# Mutating a nanobody against Lipomyces N-alpha-acetyltransferase 40

The target is N-alpha-acetyltransferase 40 from Lipomyces.

Target sequence: MALDQNRLVSAFASISSEQLTNLYGASLRFPAGGTRGDTAFELSMRRWDDLSSEEFTACFDLVKNNLMGMYKNSTMGWSPRKKMAEMKESGLIYILLMSKSATVGFISFMVTIEEDECVVYCYELQLPESLRGRGLGKTLLSIMEDIAVKAGVPTAMLTVFSSNPAQHFYRSLGYVPVEHSPRAKNLRNGVVKQPSYYILAKSLL

Starting nanobody, numbered sequentially rather than by an antibody scheme: QLQLVESGGGLVQAGGSMRLSCAASRNVINYEMGWHRQAPGKQRELVAKIKNDKIDYADSVKGRFTISRDNTKNTVYLQMNSLKVEDTAVYYCAAHHTRTGDEYWGQGTQVTVSS

The predicted pose of the binder on its target:
Amino acid sequence: MALDQNRLVSAFASISSEQLTNLYGASLRFPAGGTRGDTAFELSMRRWDDLSSEEFTACFDLVKNNLMGMYKNSTMGWSPRKKMAEMKESGLIYILLMSKSATVGFISFMVTIEEDECVVYCYELQLPESLRGRGLGKTLLSIMEDIAVKAGVPTAMLTVFSSNPAQHFYRSLGYVPVEHSPRAKNLRNGVVKQPSYYILAKSLL
Amino acid sequence: QLQLVESGGGLVQAGGSMRLSCAASRNVINYEMGWHRQAPGKQRELVAKIKNDKIDYADSVKGRFTISRDNTKNTVYLQMNSLKVEDTAVYYCAAHHTRTGDEYWGQGTQVTVSS
Repeated sequence: MALDQNRLVSAFASISSEQLTNLYGASLRFPAGGTRGDTAFELSMRRWDDLSSEEFTACFDLVKNNLMGMYKNSTMGWSPRKKMAEMKESGLIYILLMSKSATVGFISFMVTIEEDECVVYCYELQLPESLRGRGLGKTLLSIMEDIAVKAGVPTAMLTVFSSNPAQHFYRSLGYVPVEHSPRAKNLRNGVVKQPSYYILAKSLL
Repeated sequence: QLQLVESGGGLVQAGGSMRLSCAASRNVINYEMGWHRQAPGKQRELVAKIKNDKIDYADSVKGRFTISRDNTKNTVYLQMNSLKVEDTAVYYCAAHHTRTGDEYWGQGTQVTVSS
């Protein structure tokens, strides 16, 4: 139970590239029979420390381009150094969406413990606006969810700014606020103030 | 809410050692845990922090203090060796969730180093 959860987290934090491929490489799939964009995309899987500097820079630039403004408007602020350090944390798994050897989108996630529950935590799911609405985000998220199921992790979790329209994408895929997600507040003037972020989760069992 | 409770403070002679403990009300493996201190009339300063296998120390305590954690006990420790009078302060345990920005603080424990 709790002991097994700590071991599972530790196993992912020390997983070799060979183990990652052998155990989870089969999850790297585009949907069969779905609408094909006929753009030749490829999927690649990386440990947190296996990204080339070009791949890492592409992932960081996607986060910066998509989210820097929202971070600056939050109490967290925006620090490139802190974000880069976070993106290299041991235990992060990257699934890269590749086009002609260039990284054009990605998901990153970590098996960890939140509120005494083992979860797969989605750290980033990033696509440029030009690639949205084509099912690619759902594909990346489904790969993370499939890996979690194979590992025996029963819950997927993420944090999303309330100002980020991506919250609606996650909600449409079964993600719902957890009990202690920040809640809307009723102000004396009758205005309802939304929280600055939500914590969303989905049962995978 | 995550609750943090420090213990282990007290009076110690210069050159001595002391170990502080921070008990968390739940598993904190996903938090950056840290110790801060505030001497009388001074600003609170970082002493040490730990997340996973990454540890950072203030220059003034490197080589003398060691932060560690036992995730099975939801506890973070600060081992303080070769204590100096200038280490006298209230020591606070802190937890920082980097994904949500949430911070949690203990009430602090007094460490007094006498000459």

Every structure here is computer-generated, and every effect on binding is predicted from those models rather than measured.

## R99L and T100N

With R99L and T100N in CDR3, the modelled interface rates about the same, so the starting nanobody remains the working design. Leu99 keeps arginine's packing against target Tyr121 and Tyr123 but loses its salt bridges to Glu86 and Glu124 and its hydrogen bond to the Tyr123 backbone. Removing a positive charge near target Lys83 may partly compensate. Asn100 still meets target Tyr197, trading Ile199 for Thr159.

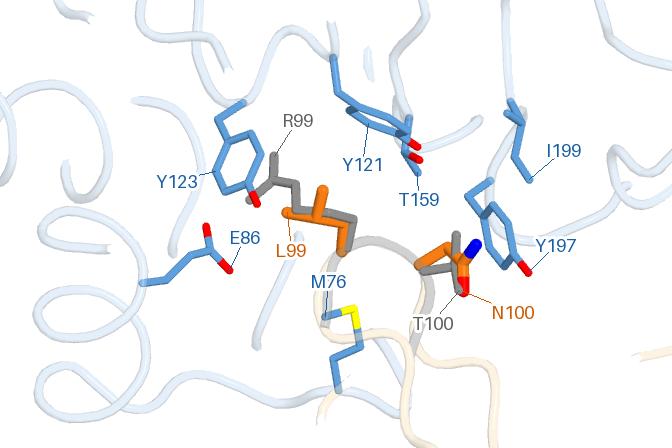
R99L and T100N, with old side chains gray, new ones orange and target residues blue, including Glu86, Tyr121, Tyr123 and Tyr197. In every panel, a dashed line is a polar contact in that particular model; the text goes by what most predictions agree on, which may be fewer bonds.

## N27S and H97N

The predicted effect of N27S in CDR1 with H97N in CDR3 is strongly negative. Asn27 normally hydrogen-bonds to target Asn6 and rests on Ile113, while His97 bonds to target Glu114. The shorter replacements may not reach these partners, though there is no reliable pose to check.

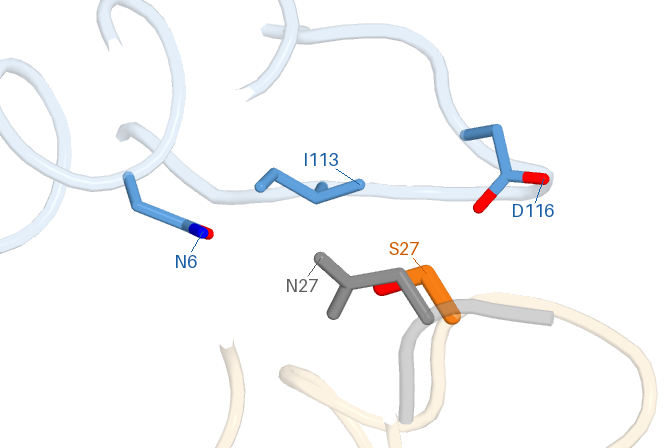
N27S overlaid on the working design's pose, beside target Asn6, Ile113 and Asp116.

## N52D and D53N

Pairing N52D with D53N in CDR2 makes the modelled interface deteriorate sharply. Both original residues graze target Ser90, and Asn52 also brushes target Glu89. The candidate cannot be placed confidently, but moving a negative charge toward that glutamate could cause repulsion.

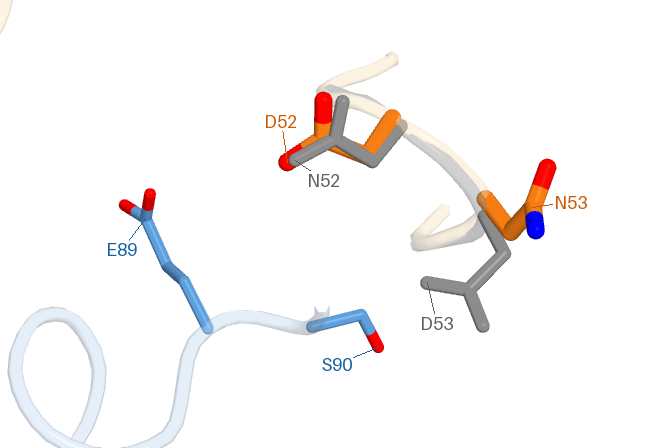
N52D and D53N superimposed on the working design's pose, near target Glu89 and Ser90.

## T98I

On its own, T98I in CDR3 has a large negative predicted effect. Thr98 only skims target Met76, Glu86 and Glu89, so its contacts hardly explain the loss of a credible pose. A bulkier, nonpolar side chain may suit this acidic spot poorly.

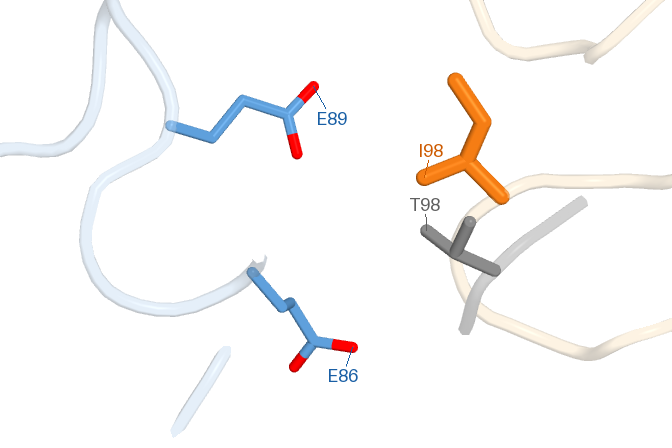
T98I beside target Glu86 and Glu89.

## H97R and T98S

The modelled interface deteriorates badly with H97R and T98S, leaving no dependable pose. Arginine could in principle pair with target Glu114, but it may not fit where the compact ring of His97 both packs and hydrogen-bonds. Ser98 could also be responsible.

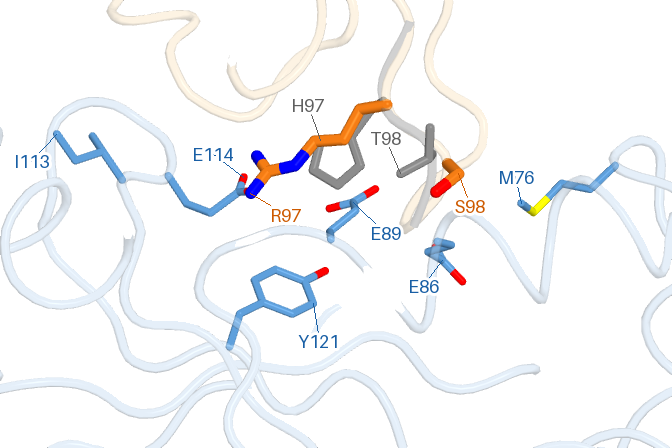
H97R and T98S laid onto the working design's pose, with target Glu86, Glu89, Glu114 and Tyr121.

## N30Y and D53H

For N30Y in CDR1 plus D53H in CDR2, the predicted effect is heavily negative. Asn30 hydrogen-bonds to Thr112 and Glu114 on a target strand, while Asp53 makes little contact. Tyrosine might crowd that strand, but the placement is too uncertain to tell.

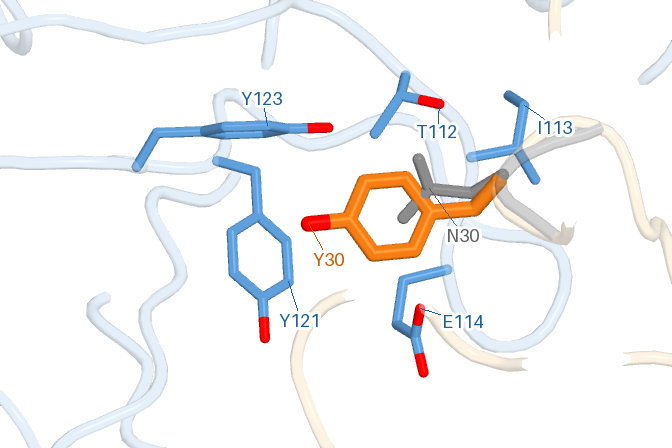
N30Y among target Thr112, Ile113 and Glu114.

## T100G and G101D

Together, T100G and G101D make the modelled interface deteriorate severely, and no convincing pose emerges. Glycine lacks the side chain that Thr100 sets against target Tyr197 and Ile199. Asp101 adds charge near target Met76 and may restrict how CDR3 bends.

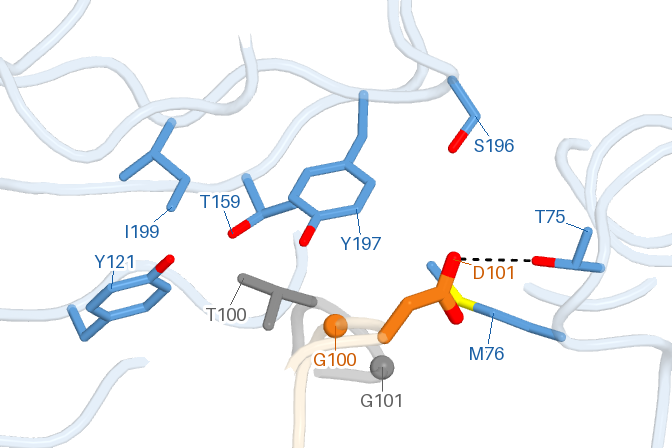
T100G and G101D with target Met76, Tyr197 and Ile199.

## R26K and R99E

The candidate carrying R26K and R99E shows a strongly negative predicted effect. In CDR1, Lys26 preserves the charge beside target Glu115, whereas Glu99 puts an acid where arginine pairs with target Glu86 and Glu124. Repulsion is a plausible cause, although no trustworthy pose confirms it.

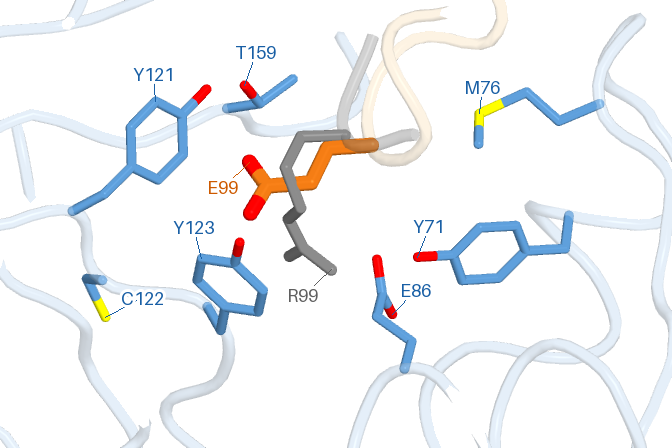
R99E overlaid on the working design's pose, near target Glu86, Tyr121 and Tyr123.

## K51G

With K51G alone, the modelled interface deteriorates drastically. This CDR2 mutation removes the salt bridge to target Glu89, and the nanobody no longer has a well-defined placement. That suggests Lys51 is an anchor, although glycine could also loosen the local backbone.

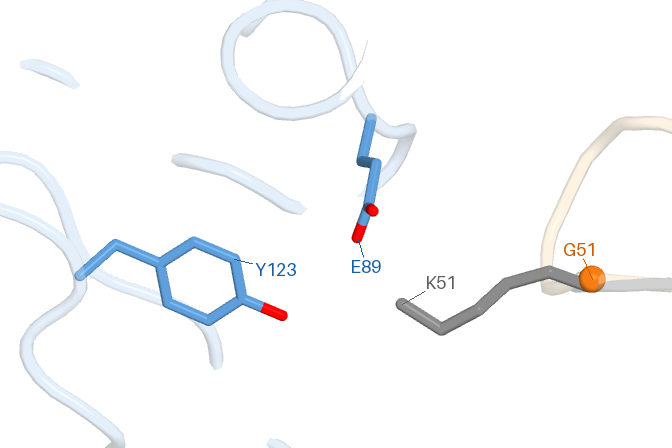
K51G mapped onto the working design's pose, with target Glu89 and Tyr123.

## N30T and N52D

Combining N30T and N52D gives a large negative predicted effect and no reliable pose. Branched threonine may fit poorly where Asn30 meets target Thr112 and Glu114. Asp52 again brings an acid near target Glu89, which makes it a suspect, though it is not tested alone.

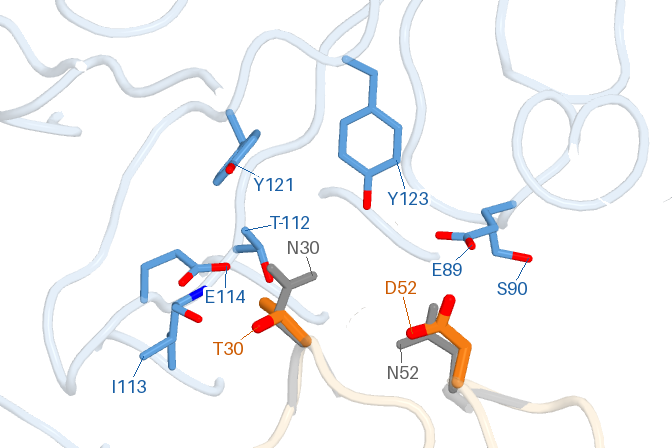
N30T and N52D on the working design's pose, with target Glu89, Ser90, Thr112 and Glu114.

## R26N and T100P

Under R26N and T100P, the modelled interface deteriorates steeply. Asn26 removes a long, positive side chain from beside target Glu115, and proline may distort CDR3 where Thr100 meets target Tyr197 and Ile199. Without a credible pose, both explanations remain guesses.

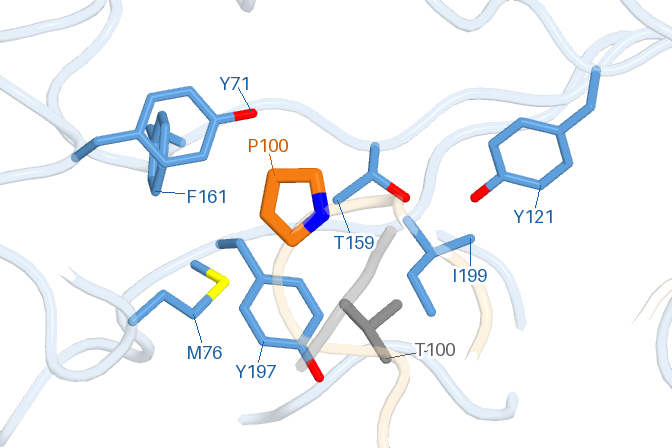
T100P near target Thr159, Tyr197 and Ile199.

## N27R and T98V

The predicted effect of N27R with T98V is severely negative, and the binding geometry is unresolved. Arginine may be too long to reproduce Asn27's fit against target Asn6 and Ile113. Val98 keeps threonine's shape but, like isoleucine, lacks its hydroxyl.

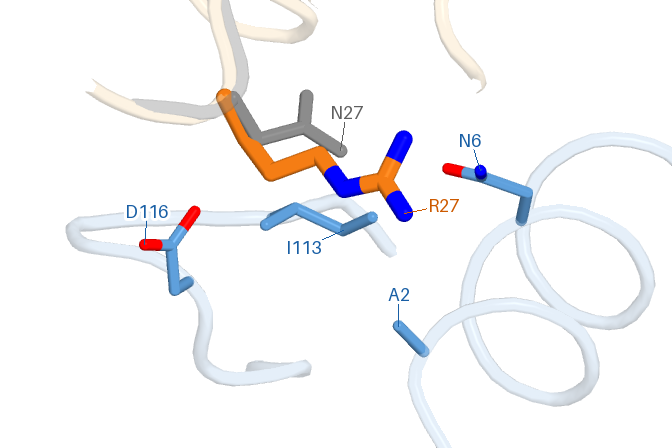
N27R superimposed on the working design's pose, beside target Asn6, Ile113 and Asp116.

## N30G and D102E

With N30G in CDR1 and D102E in CDR3, the modelled interface improves, and this candidate becomes the working design. Gly30 gives up the hydrogen bonds to target Thr112 and Glu114, and Glu102 loses the one to target Tyr197.

The gains lie elsewhere: binder Lys51 now hydrogen-bonds to target Tyr123, and binder His97 packs against target Tyr121. The loops may be settling into a better position, but neither mutation can be credited alone.

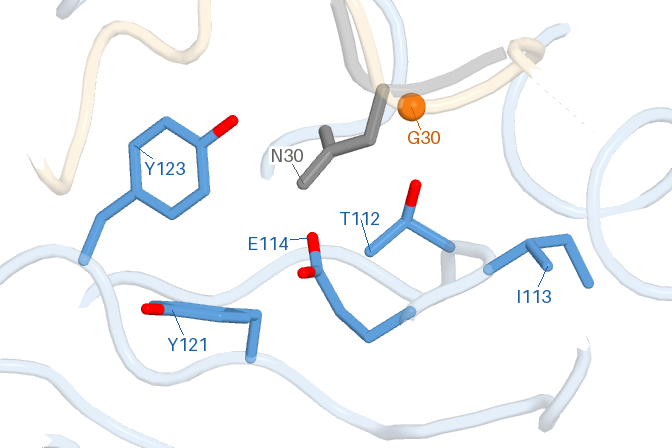
N30G with target Thr112, Ile113, Glu114, Tyr121 and Tyr123.

## R99P

Introducing R99P into the new working design has a negative predicted effect. Proline retains the packing against target Tyr121 and Tyr123 but loses the salt bridges to Glu86 and Glu124. Hydrogen bonds from binder Asn27 and Asp53 to target Asn6 and Ser90 also disappear. Since the Leu99 candidate loses the same salt bridges without a net penalty, proline's rigid backbone may be the problem.

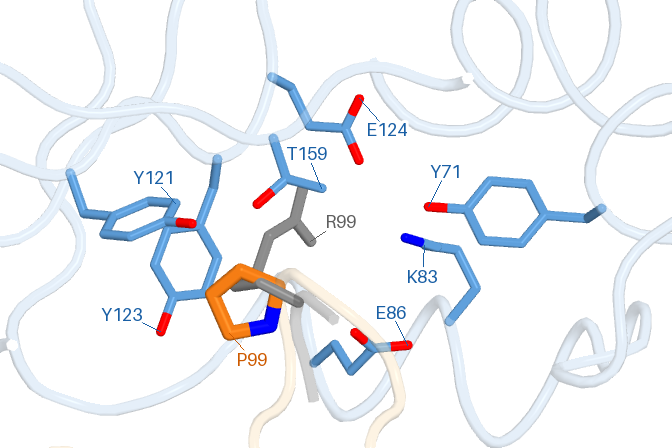
R99P among target Lys83, Glu86, Tyr121, Tyr123 and Glu124.

## G30N and H97Y

The modelled interface deteriorates greatly when the reversion G30N is paired with H97Y. Asn30 regains its hydrogen bonds to target Thr112 and Glu114. Tyr97 also bonds to target Glu114 but lacks histidine's packing there and on Tyr121. Binder Asn27, Lys51 and Arg99 lose polar links to target Asn6, Tyr123 and Glu124, respectively, so the added bulk may displace the loops.

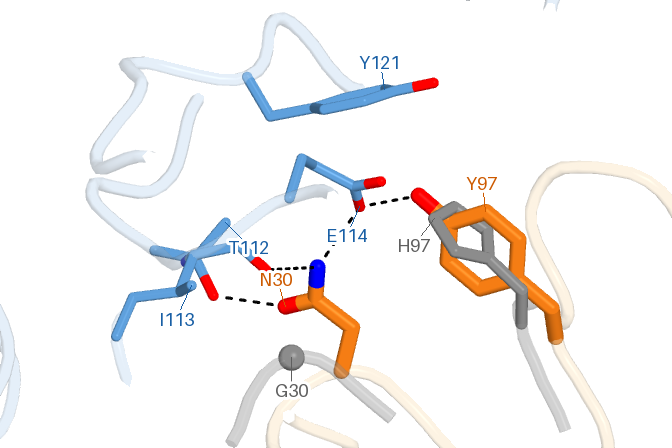
G30N and H97Y beside target Thr112, Ile113, Glu114 and Tyr121.

## K54D

For K54D in CDR2, the predicted effect is positive, and the mutation joins the working design. Lys54 scarcely reaches target Ala85, whereas Asp54 sits against Ser90 in a target loop, hydrogen-bonding to its side chain and backbone. A short carboxylate seems well suited to these donors. Binder Asp53 gives up its own bond to that serine, while binder Thr98 gains one to target Glu89.

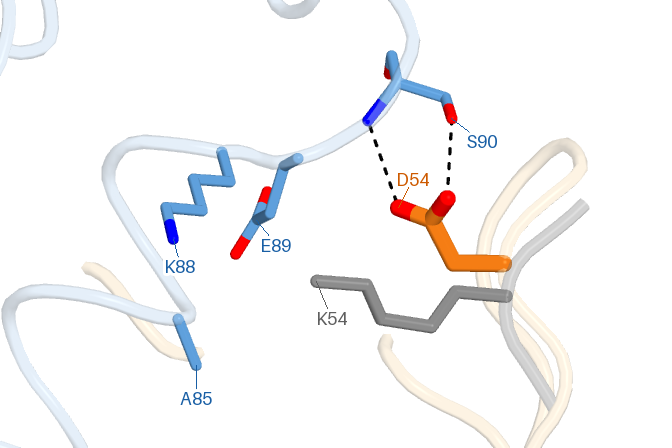
K54D with target Ala85, Lys88, Glu89 and Ser90.

## T100W

T100W makes the modelled interface deteriorate sharply. Tryptophan keeps contact with target Tyr197 and trades Ile199 for Thr159, while binder His97 loses its packing on target Tyr121. Asn100 makes the same trade in a neutral candidate, so tryptophan's size is the likelier cause.

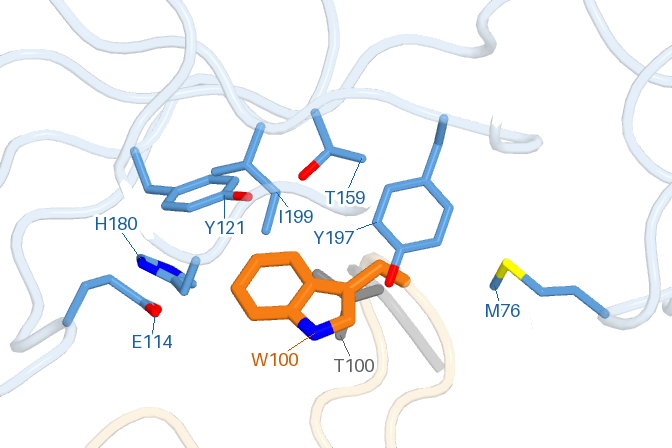
T100W among target Tyr121, Thr159, Tyr197 and Ile199.

## The final design and what this target wants

The best design carries N30G, K54D and D102E. It is predicted to bind better than the starting nanobody, with moderate confidence in the modelled interface.

Final sequence: QLQLVESGGGLVQAGGSMRLSCAASRNVIGYEMGWHRQAPGKQRELVAKIKNDDIDYADSVKGRFTISRDNTKNTVYLQMNSLKVEDTAVYYCAAHHTRTGEEYWGQGTQVTVSS

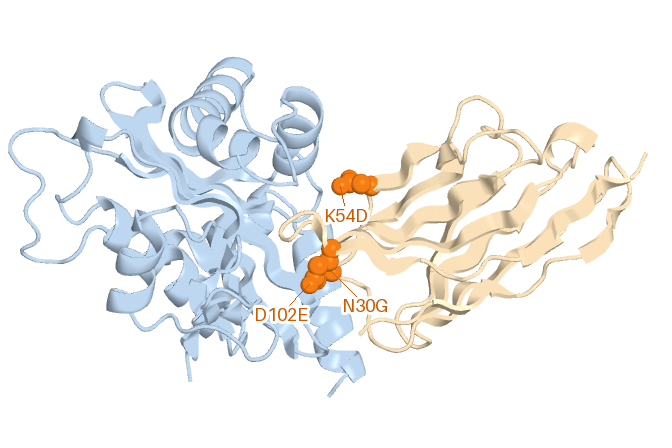
The final complex, with the target pale blue, the binder pale orange and side chains that differ from the start as orange spheres.

In CDR1, the predictions favor keeping Arg26 paired with target Glu115, Asn27 bonded to target Asn6, and Ile29 against target Ile113. They also favor glycine at position 30, at least alongside Glu102.

In CDR2, they favor a positive Lys51 for target Glu89 and Tyr123, and a short hydrogen-bond acceptor, Asp54, for target Ser90. Single mutations support both choices, while the case for a neutral Asn52 rests on paired ones.

In CDR3, they favor compact His97 against target Glu114 and Tyr121, the Thr98 hydroxyl for target Glu89, and a modestly sized Thr100 on target Tyr197 and Ile199. Position 99 appears to need a side chain that packs on target Tyr121 and Tyr123. Arginine adds salt bridges, but leucine is tolerated alongside Asn100.

The predictions argue against stripping away Lys51, putting isoleucine at 98, proline at 99 or tryptophan at 100. Less directly, they discourage replacing His97 or placing acids at 52 and 99, close to the target's glutamates.